# Designing a minibinder against a Crp-type helix-turn-helix protein

The target was an HTH Crp-type domain-containing protein from Methylobacterium platani, and the sequence used may represent one domain of it. The site spanned several helices and the strands and loops between them, mixing hydrophobic and charged side chains.

Target sequence: MGRRSAGASVAHLFCELYLKLEVVGLARDHTYQLPLTQQDVGDARGLSNVHVNRVLRDLRESGLISWRRGGLEITDWQELAKLCDFDPTYLHLDRGAT

Starting binder, 86 residues: HHEDIIREAKAIFKKLFKHLRKTYGSPILEKAMEAYFEELVDLFRIFLREAAEDEGEDDEDEVDEIIDEIAEMYTELMEEFFKENQ

Predicted complex (target, then binder):
């Protein structure tokens, strides 16, 4: 049974957030506001800054995301979704389910 | 120890709220914050596990406890944010 790597898990979260925000009209064109920096996430004292930066760098250098000045763009949705085997069916996005 | 992690998580959610409220009204803002919360909590869990594993610990109970405290903090923060008259 395959356990997702940290990179695949983060990719999955970025896809999930996009769809959840799209339902409420806050995301479009695979882009949404994420007004944090990679440093903000890594500066939470309980999180390893090295691990956070490595995971995010790998996603950026693979051409899968662009995260700058408060905006996150999924630059290759199909490859990002493939990396994490993303299937949004469980989210029930149009029925008011969480 | 946990208090430092909770404080920094709170700062992240405050930053998100301040940024988003410039554009969006209460019902949409609340739904957006909920979506951010759900996903950022999972992100914190991933990286807390990575840090514990890197130190040779398998401390799922402590990670779960920290996440529960973050969730409690978030609930209190959102009540505070949305109780304020607009």

All structures and changes in binding described here were computed, not measured. Each trial swapped binder residues in the reference, the best design so far, and was compared with it. The starting binder was the first reference.

## Helix 1 and helix 2 across the site

Trial 1, L16->F, left computed binding essentially unchanged. The binder's phenylalanine in helix 1 lay against target P35 and L36, just as leucine had, so the larger side chain found no new partner.

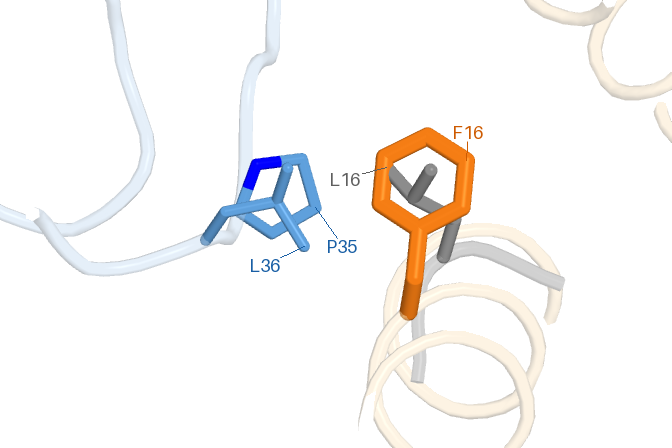
L16->F beside target P35 and L36, with the old side chain gray, the new one orange and target residues blue. Dashes in these pictures mark polar contacts in a single prediction; only those that persist from model to model count as bonds in the text.

With L16->M/F44->L/A51->S in trial 2, the modelled interface held level. Methionine also covered target P35 and L36, suggesting that this patch accepted various hydrophobic side chains. In helix 2, binder position 44 lost its contact with target L47 while S51 gained one.

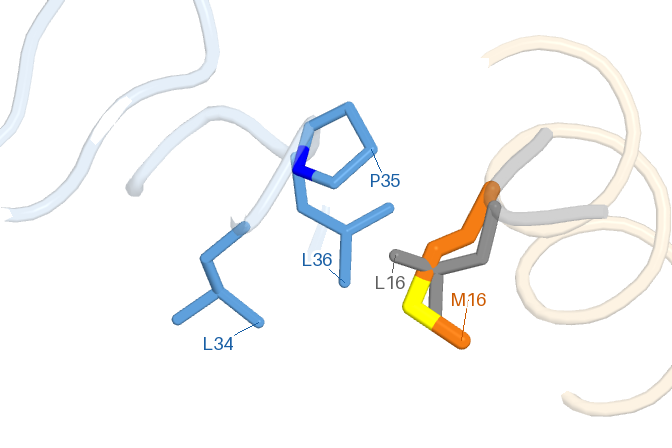
L16->M with target L34, P35 and L36.

Trial 3 tested I12->N/E50->Q, and computed binding stayed about the same. The polar N12 in helix 1 met target D40, whereas isoleucine had met L36. Binder Q50 in helix 2 kept target H51 but lost A6.

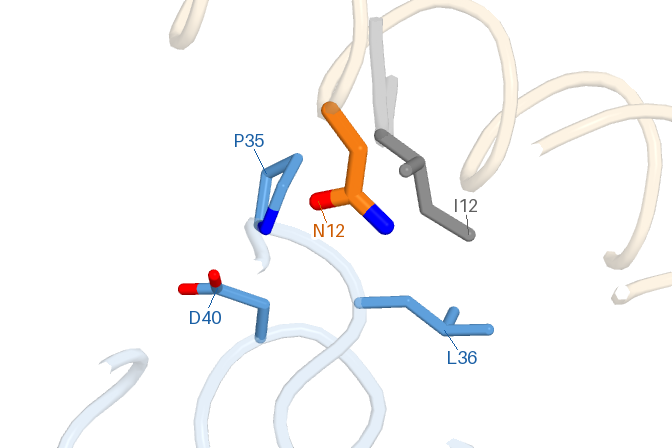
I12->N with target P35, L36 and D40.

E38->L/E39->Q, in trial 4, made no real difference to the modelled interface. Both helix 2 glutamates gave up salt bridges to target K20, but binder Q39 also escaped the like charge of target E16 and rested on L13 and L17. Lost attraction and relieved repulsion may have cancelled.

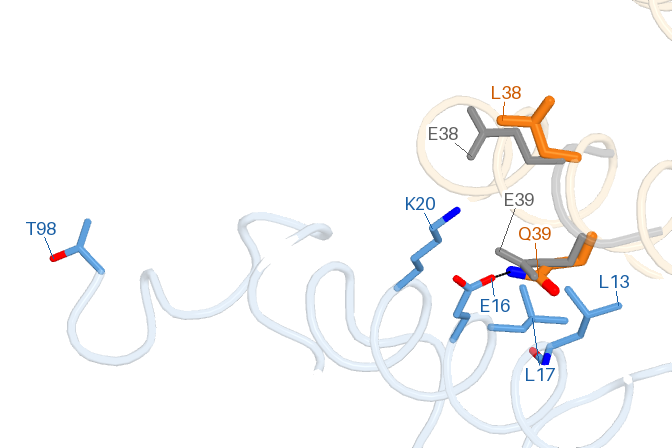
E38->L/E39->Q with target L13, E16, L17 and K20.

Computed binding held steady with L48->F in trial 5. The binder's leucine in helix 2 had touched target L47, while phenylalanine made no lasting contact, so that interaction seemed dispensable. The starting binder remained the reference.

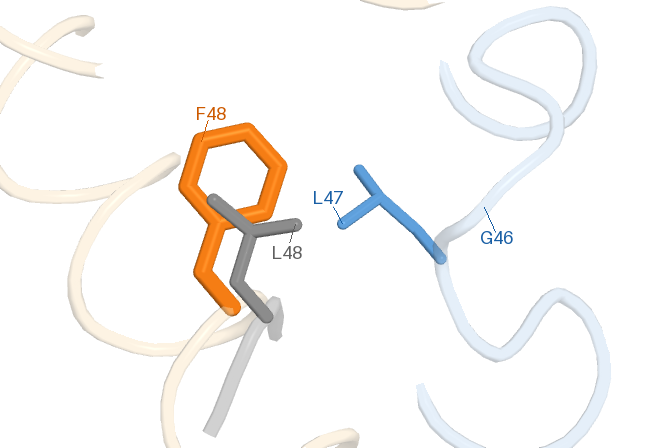
L48->F with target G46 and L47.

## The target surface from D40 to S48

Trial 6 combined E8->D/L16->F/A51->T, and the modelled interface improved. Binder D8 in helix 1 formed a salt bridge with target R45, keeping a hydrogen bond to its backbone but losing the one to A44. Binder F16 now reached target L34 as well. Where alanine had only grazed the loop, binder T51 sat against target L47 and S48 and hydrogen-bonded to the S48 backbone.

L16->F alone had been neutral, which pointed to the other swaps or the combination without singling out either. This design became the reference.

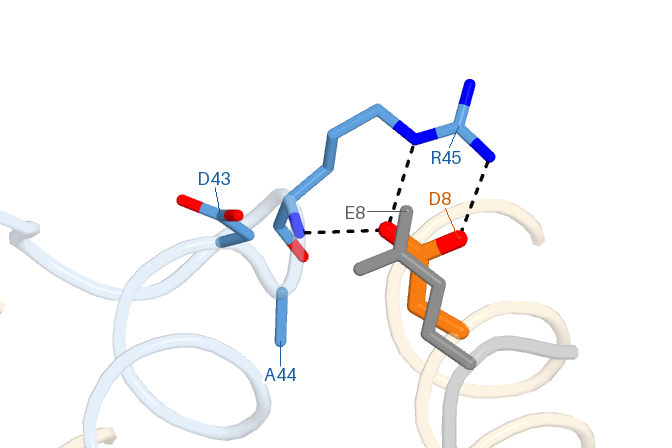
E8->D with target D43, A44 and R45.

In trial 7, R7->K/K15->R had little effect on computed binding. Both helix 1 swaps preserved positive charge: binder position 7 still lay near the like charge of target R45, and position 15 still paired with target D40. The reference was kept.

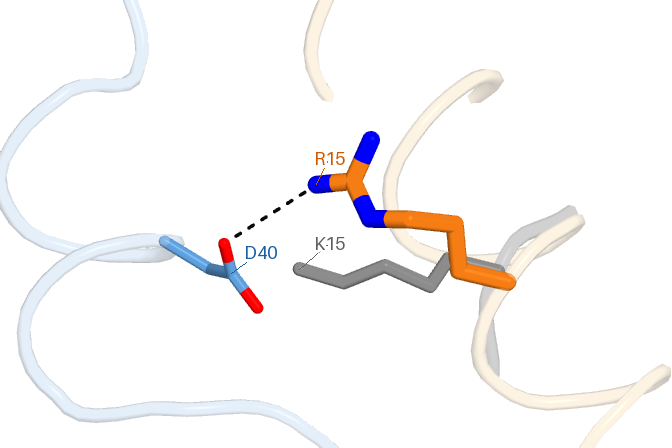
K15->R with target D40.

## The middle of helix 2

Computed binding went down sharply in trial 8, with I12->K/A35->W/L40->Q. No reliable placement of the binder emerged, so new contacts could not be read. Binder I12 had rested on target L36 and D40, while A35 and L40 had only brushed hydrophobic target residues. Adding charge, bulk and polarity there could have disturbed either the interface or the binder's fold.

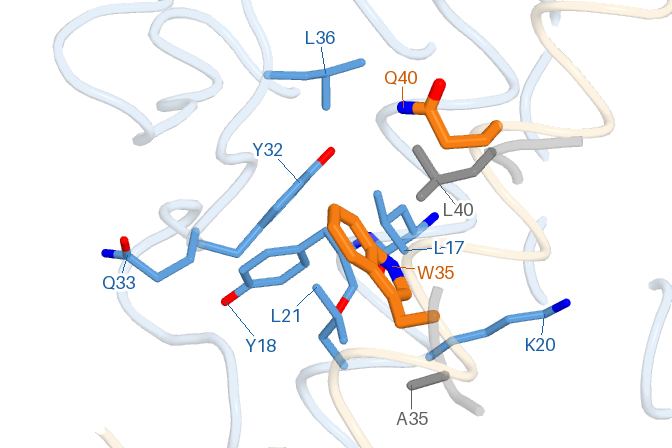
A35->W/L40->Q laid onto the earlier design's pose, with target L17, K20, L21 and L36.

The single swap L43->H, trial 9, made the modelled interface deteriorate severely, and the complex could not be predicted with confidence. The binder's leucine had lain against target L13. A polar, rigid imidazole probably suited this hydrophobic surface poorly, with its hydrogen-bonding needs left unmet.

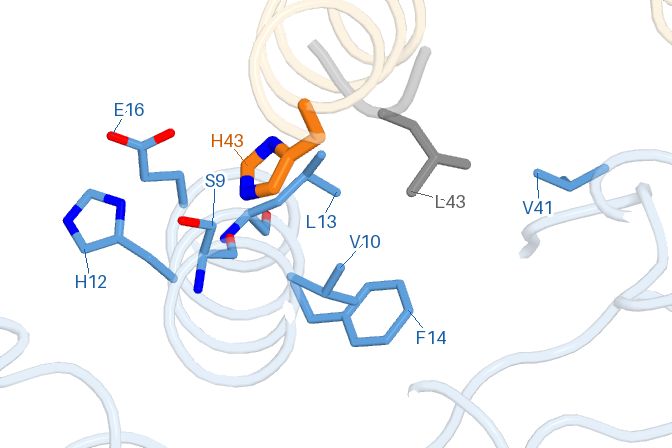
L43->H laid onto the earlier design's pose, with target V10, L13 and V41.

## The far end of helix 2 and the start of helix 1

Trial 10 made the swap T51->Q, and computed binding went down. Glutamine retained threonine's contacts with target L47 and S48 and added a hydrogen bond to the G46 backbone, but binder D8 lost its salt bridge with target R45. The longer side chain may have fitted less comfortably than alanine, serine or threonine. An added hydrogen bond did not guarantee a gain.

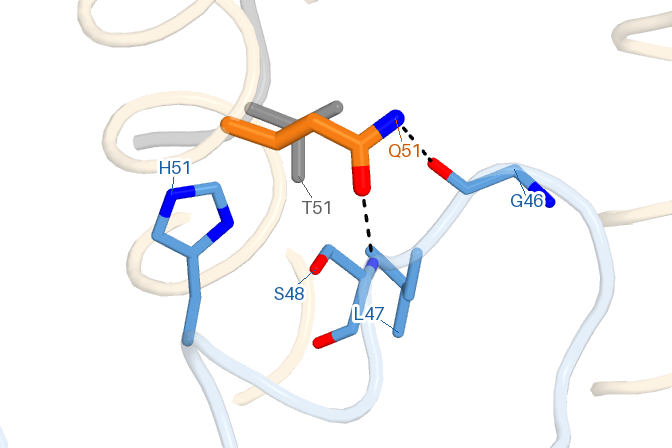
T51->Q with target G46, L47, S48 and H51.

Under R7->Y/L40->F/I46->N in trial 11, the modelled interface deteriorated greatly. Binder Y7 removed a like charge near target R45, and F40 reached target L34 and L36, both apparently helpful. However, binder I46 had covered target A6, S9 and V10, whereas asparagine touched only S9. Lost hydrophobic packing was a plausible cause, though it was not tested alone.

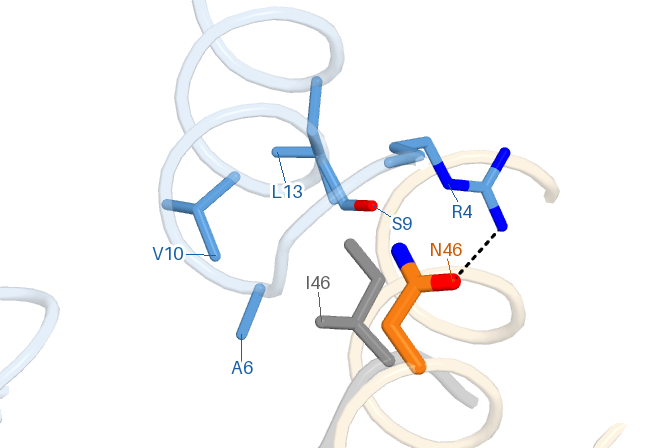
I46->N with target A6, S9 and V10.

D54->L, in trial 12, sent computed binding up. At the end of helix 2, a hydrogen bond to target H51 gave way to leucine packing against that histidine, and binder F47 additionally reached target L56. The ring apparently offered more as a surface to cover than as a polar partner. This design became the reference.

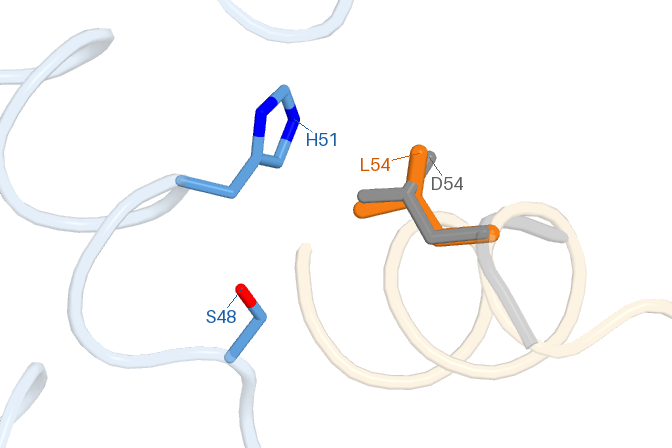
D54->L with target S48 and H51.

The modelled interface improved with I5->L/A35->T in trial 13. Binder L5 kept the contact with target L47 and added both packing and a backbone-to-backbone hydrogen bond with R45. Binder T35 met target K20 and L21, where alanine had made only glancing contact. Either modest change of shape might have tightened the fit, and both were carried into the new reference.

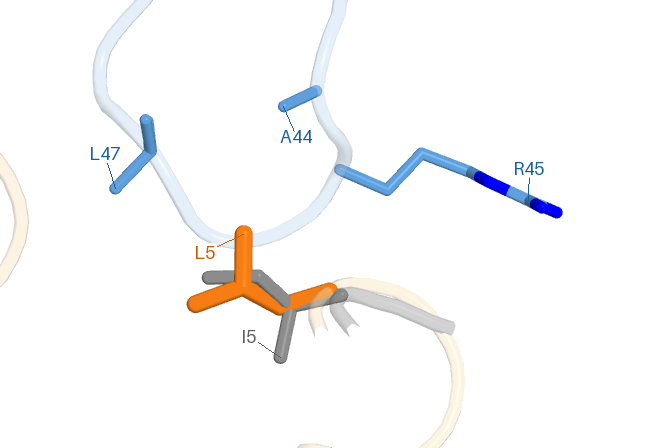
I5->L with target A44, R45 and L47.

## From the helix junction to the hydrophobic center

In trial 14, I28->R/E55->D brought computed binding down. Arginine at the start of helix 2 still touched target L26, and binder position 55 had no stable partner before or after. Elsewhere, the salt bridge from binder D8 to target R45 disappeared, and binder R49 approached the like charge of target R3. Contacts at the swapped positions did not explain the decline.

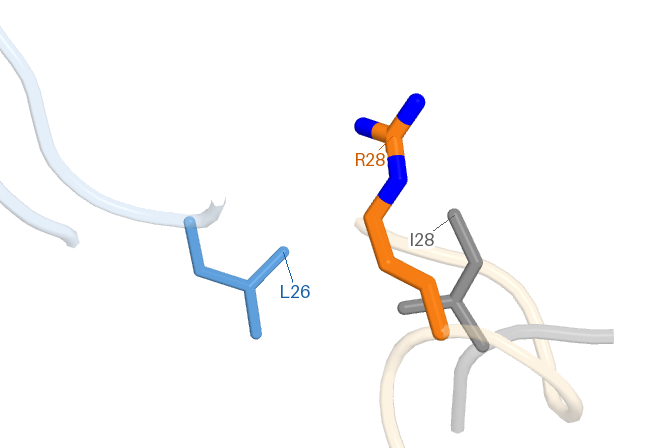
I28->R with target L26.

Trial 15 introduced E39->A/L40->M/E53->R, and the modelled interface deteriorated. Binder E39 had spanned target L13, E16, L17 and K20, forming a salt bridge with K20, whereas alanine reached only L17. Binder M40 touched target L36, and position 53 stayed out of steady contact. Since glutamine at 39 had been tolerated in trial 4, side-chain length may have mattered more than charge, though the accompanying swaps left this uncertain.

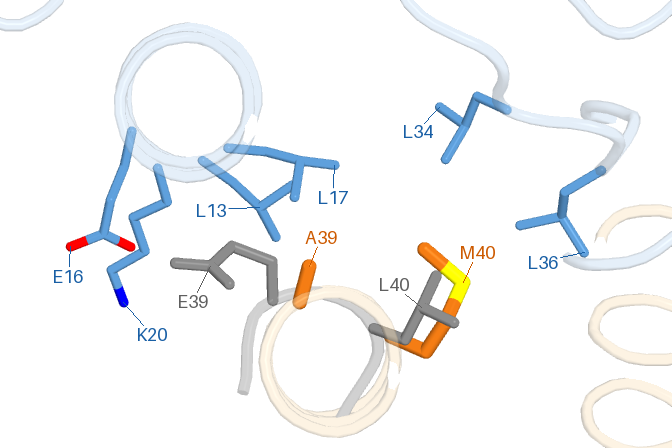
E39->A/L40->M with target L13, E16, L17, K20 and L36.

For L5->K/Y24->F/Y36->N, trial 16, computed binding went down steeply, and no trustworthy arrangement of the complex was found. Binder L5 had lain on target R45 and L47, and Y24 on target L26. Binder Y36 had covered target L17 and L21 while hydrogen-bonding to the Q33 backbone. Losing that ring, or putting lysine beside target R45, seemed more disruptive than removing the Y24 hydroxyl, but the effects could not be separated.

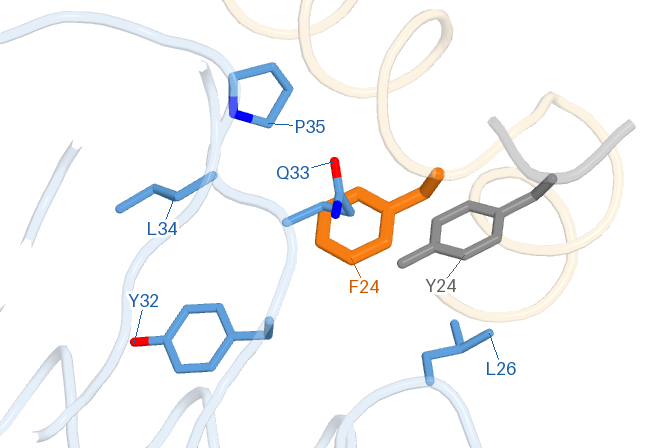
Y24->F laid onto the earlier design's pose, with target L26, Q33 and P35.

The modelled interface deteriorated heavily with L43->M/F47->K/L48->G in trial 17, and the binder shifted position. Binder F47 had nestled among target V10, V41, L47, V52, V55 and L56, while lysine merely skimmed D43, A44 and G46. Binder M43 left target V10 for L36 and A44, keeping L13, and G48 lost target L47. Replacing a ring with a charge in this hydrophobic cluster was the likeliest cause, although glycine could also have weakened the helix.

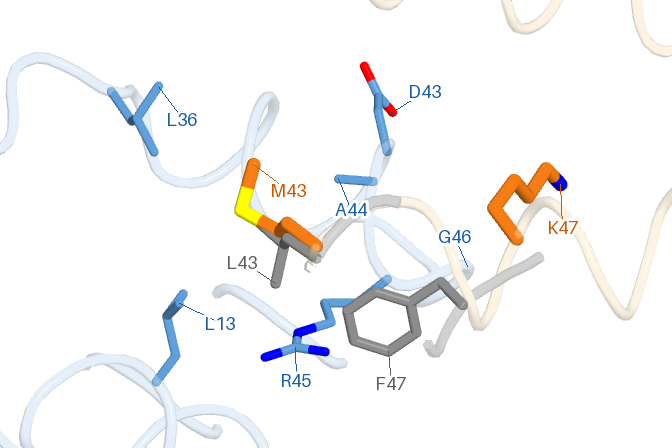
L43->M/F47->K, with the old binder laid onto the new pose and target L13, L36, D43, A44 and G46 drawn.

## The binder's loop and both helices

Trial 18, D58->Y, left computed binding about where it was. Neither residue at this binder loop position made steady contact with the target, so the added ring had nothing evident to cover. The reference stood.

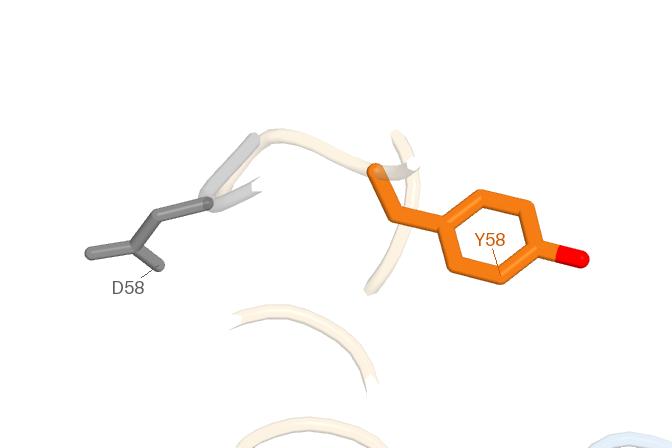
D58->Y, with the old binder laid onto the new pose and no target residue close enough to be drawn.

With D4->T/F16->L/I46->F in trial 19, computed binding went down by a large margin. Binder position 4 lost its salt bridge to target R45, and neighboring L5 lost its backbone hydrogen bond there. Binder L16 retained only target P35, while F46 kept target A6 and S9 but missed V10. Both substitutes tried for I46 thus lost target V10, though always alongside other swaps.

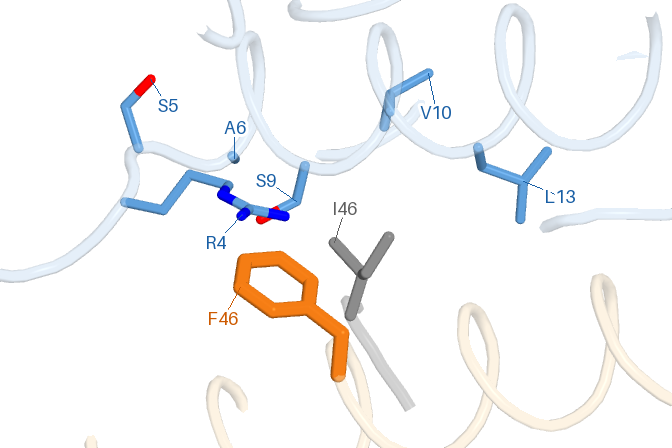
I46->F with target A6, S9, V10 and L13.

## What this target wants from a binder

The overall best design came from trial 13 and carried I5->L/E8->D/L16->F/A35->T/A51->T/D54->L. Its modelled interface was confidently predicted and much improved over the start.

Final binder: HHEDLIRDAKAIFKKFFKHLRKTYGSPILEKAMETYFEELVDLFRIFLRETAELEGEDDEDEVDEIIDEIAEMYTELMEEFFKENQ

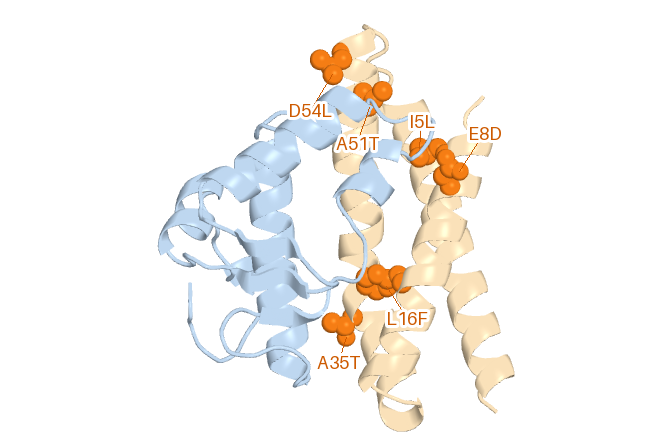
The whole final complex, with the target pale blue, the binder pale orange and side chains that differ from the start as orange spheres.

The predictions favored a hydrophobic center on binder helix 2: L43 against target V10 and L13, F47 in the cluster around target V41 and V52, I46 over target V10, and Y36 across target L17 and L21. Of these, only position 43 was tested alone. Farther along, they favored leucine at binder 54 on target H51 and threonine over glutamine at binder 51. A small T35 and a long polar side chain at binder 39 appeared to suit the surface around target K20.

On helix 1, the favored design placed acidic D4 and D8 at target R45, L5 against target R45 and L47, a positive side chain at 15 opposite target D40, and a hydrophobic one at 16 over target P35 and L36.

The predictions argued against polar or charged swaps in the hydrophobic center and, less certainly, against great bulk at binder 35, shortening 39, or removing the acidic partners of target R45.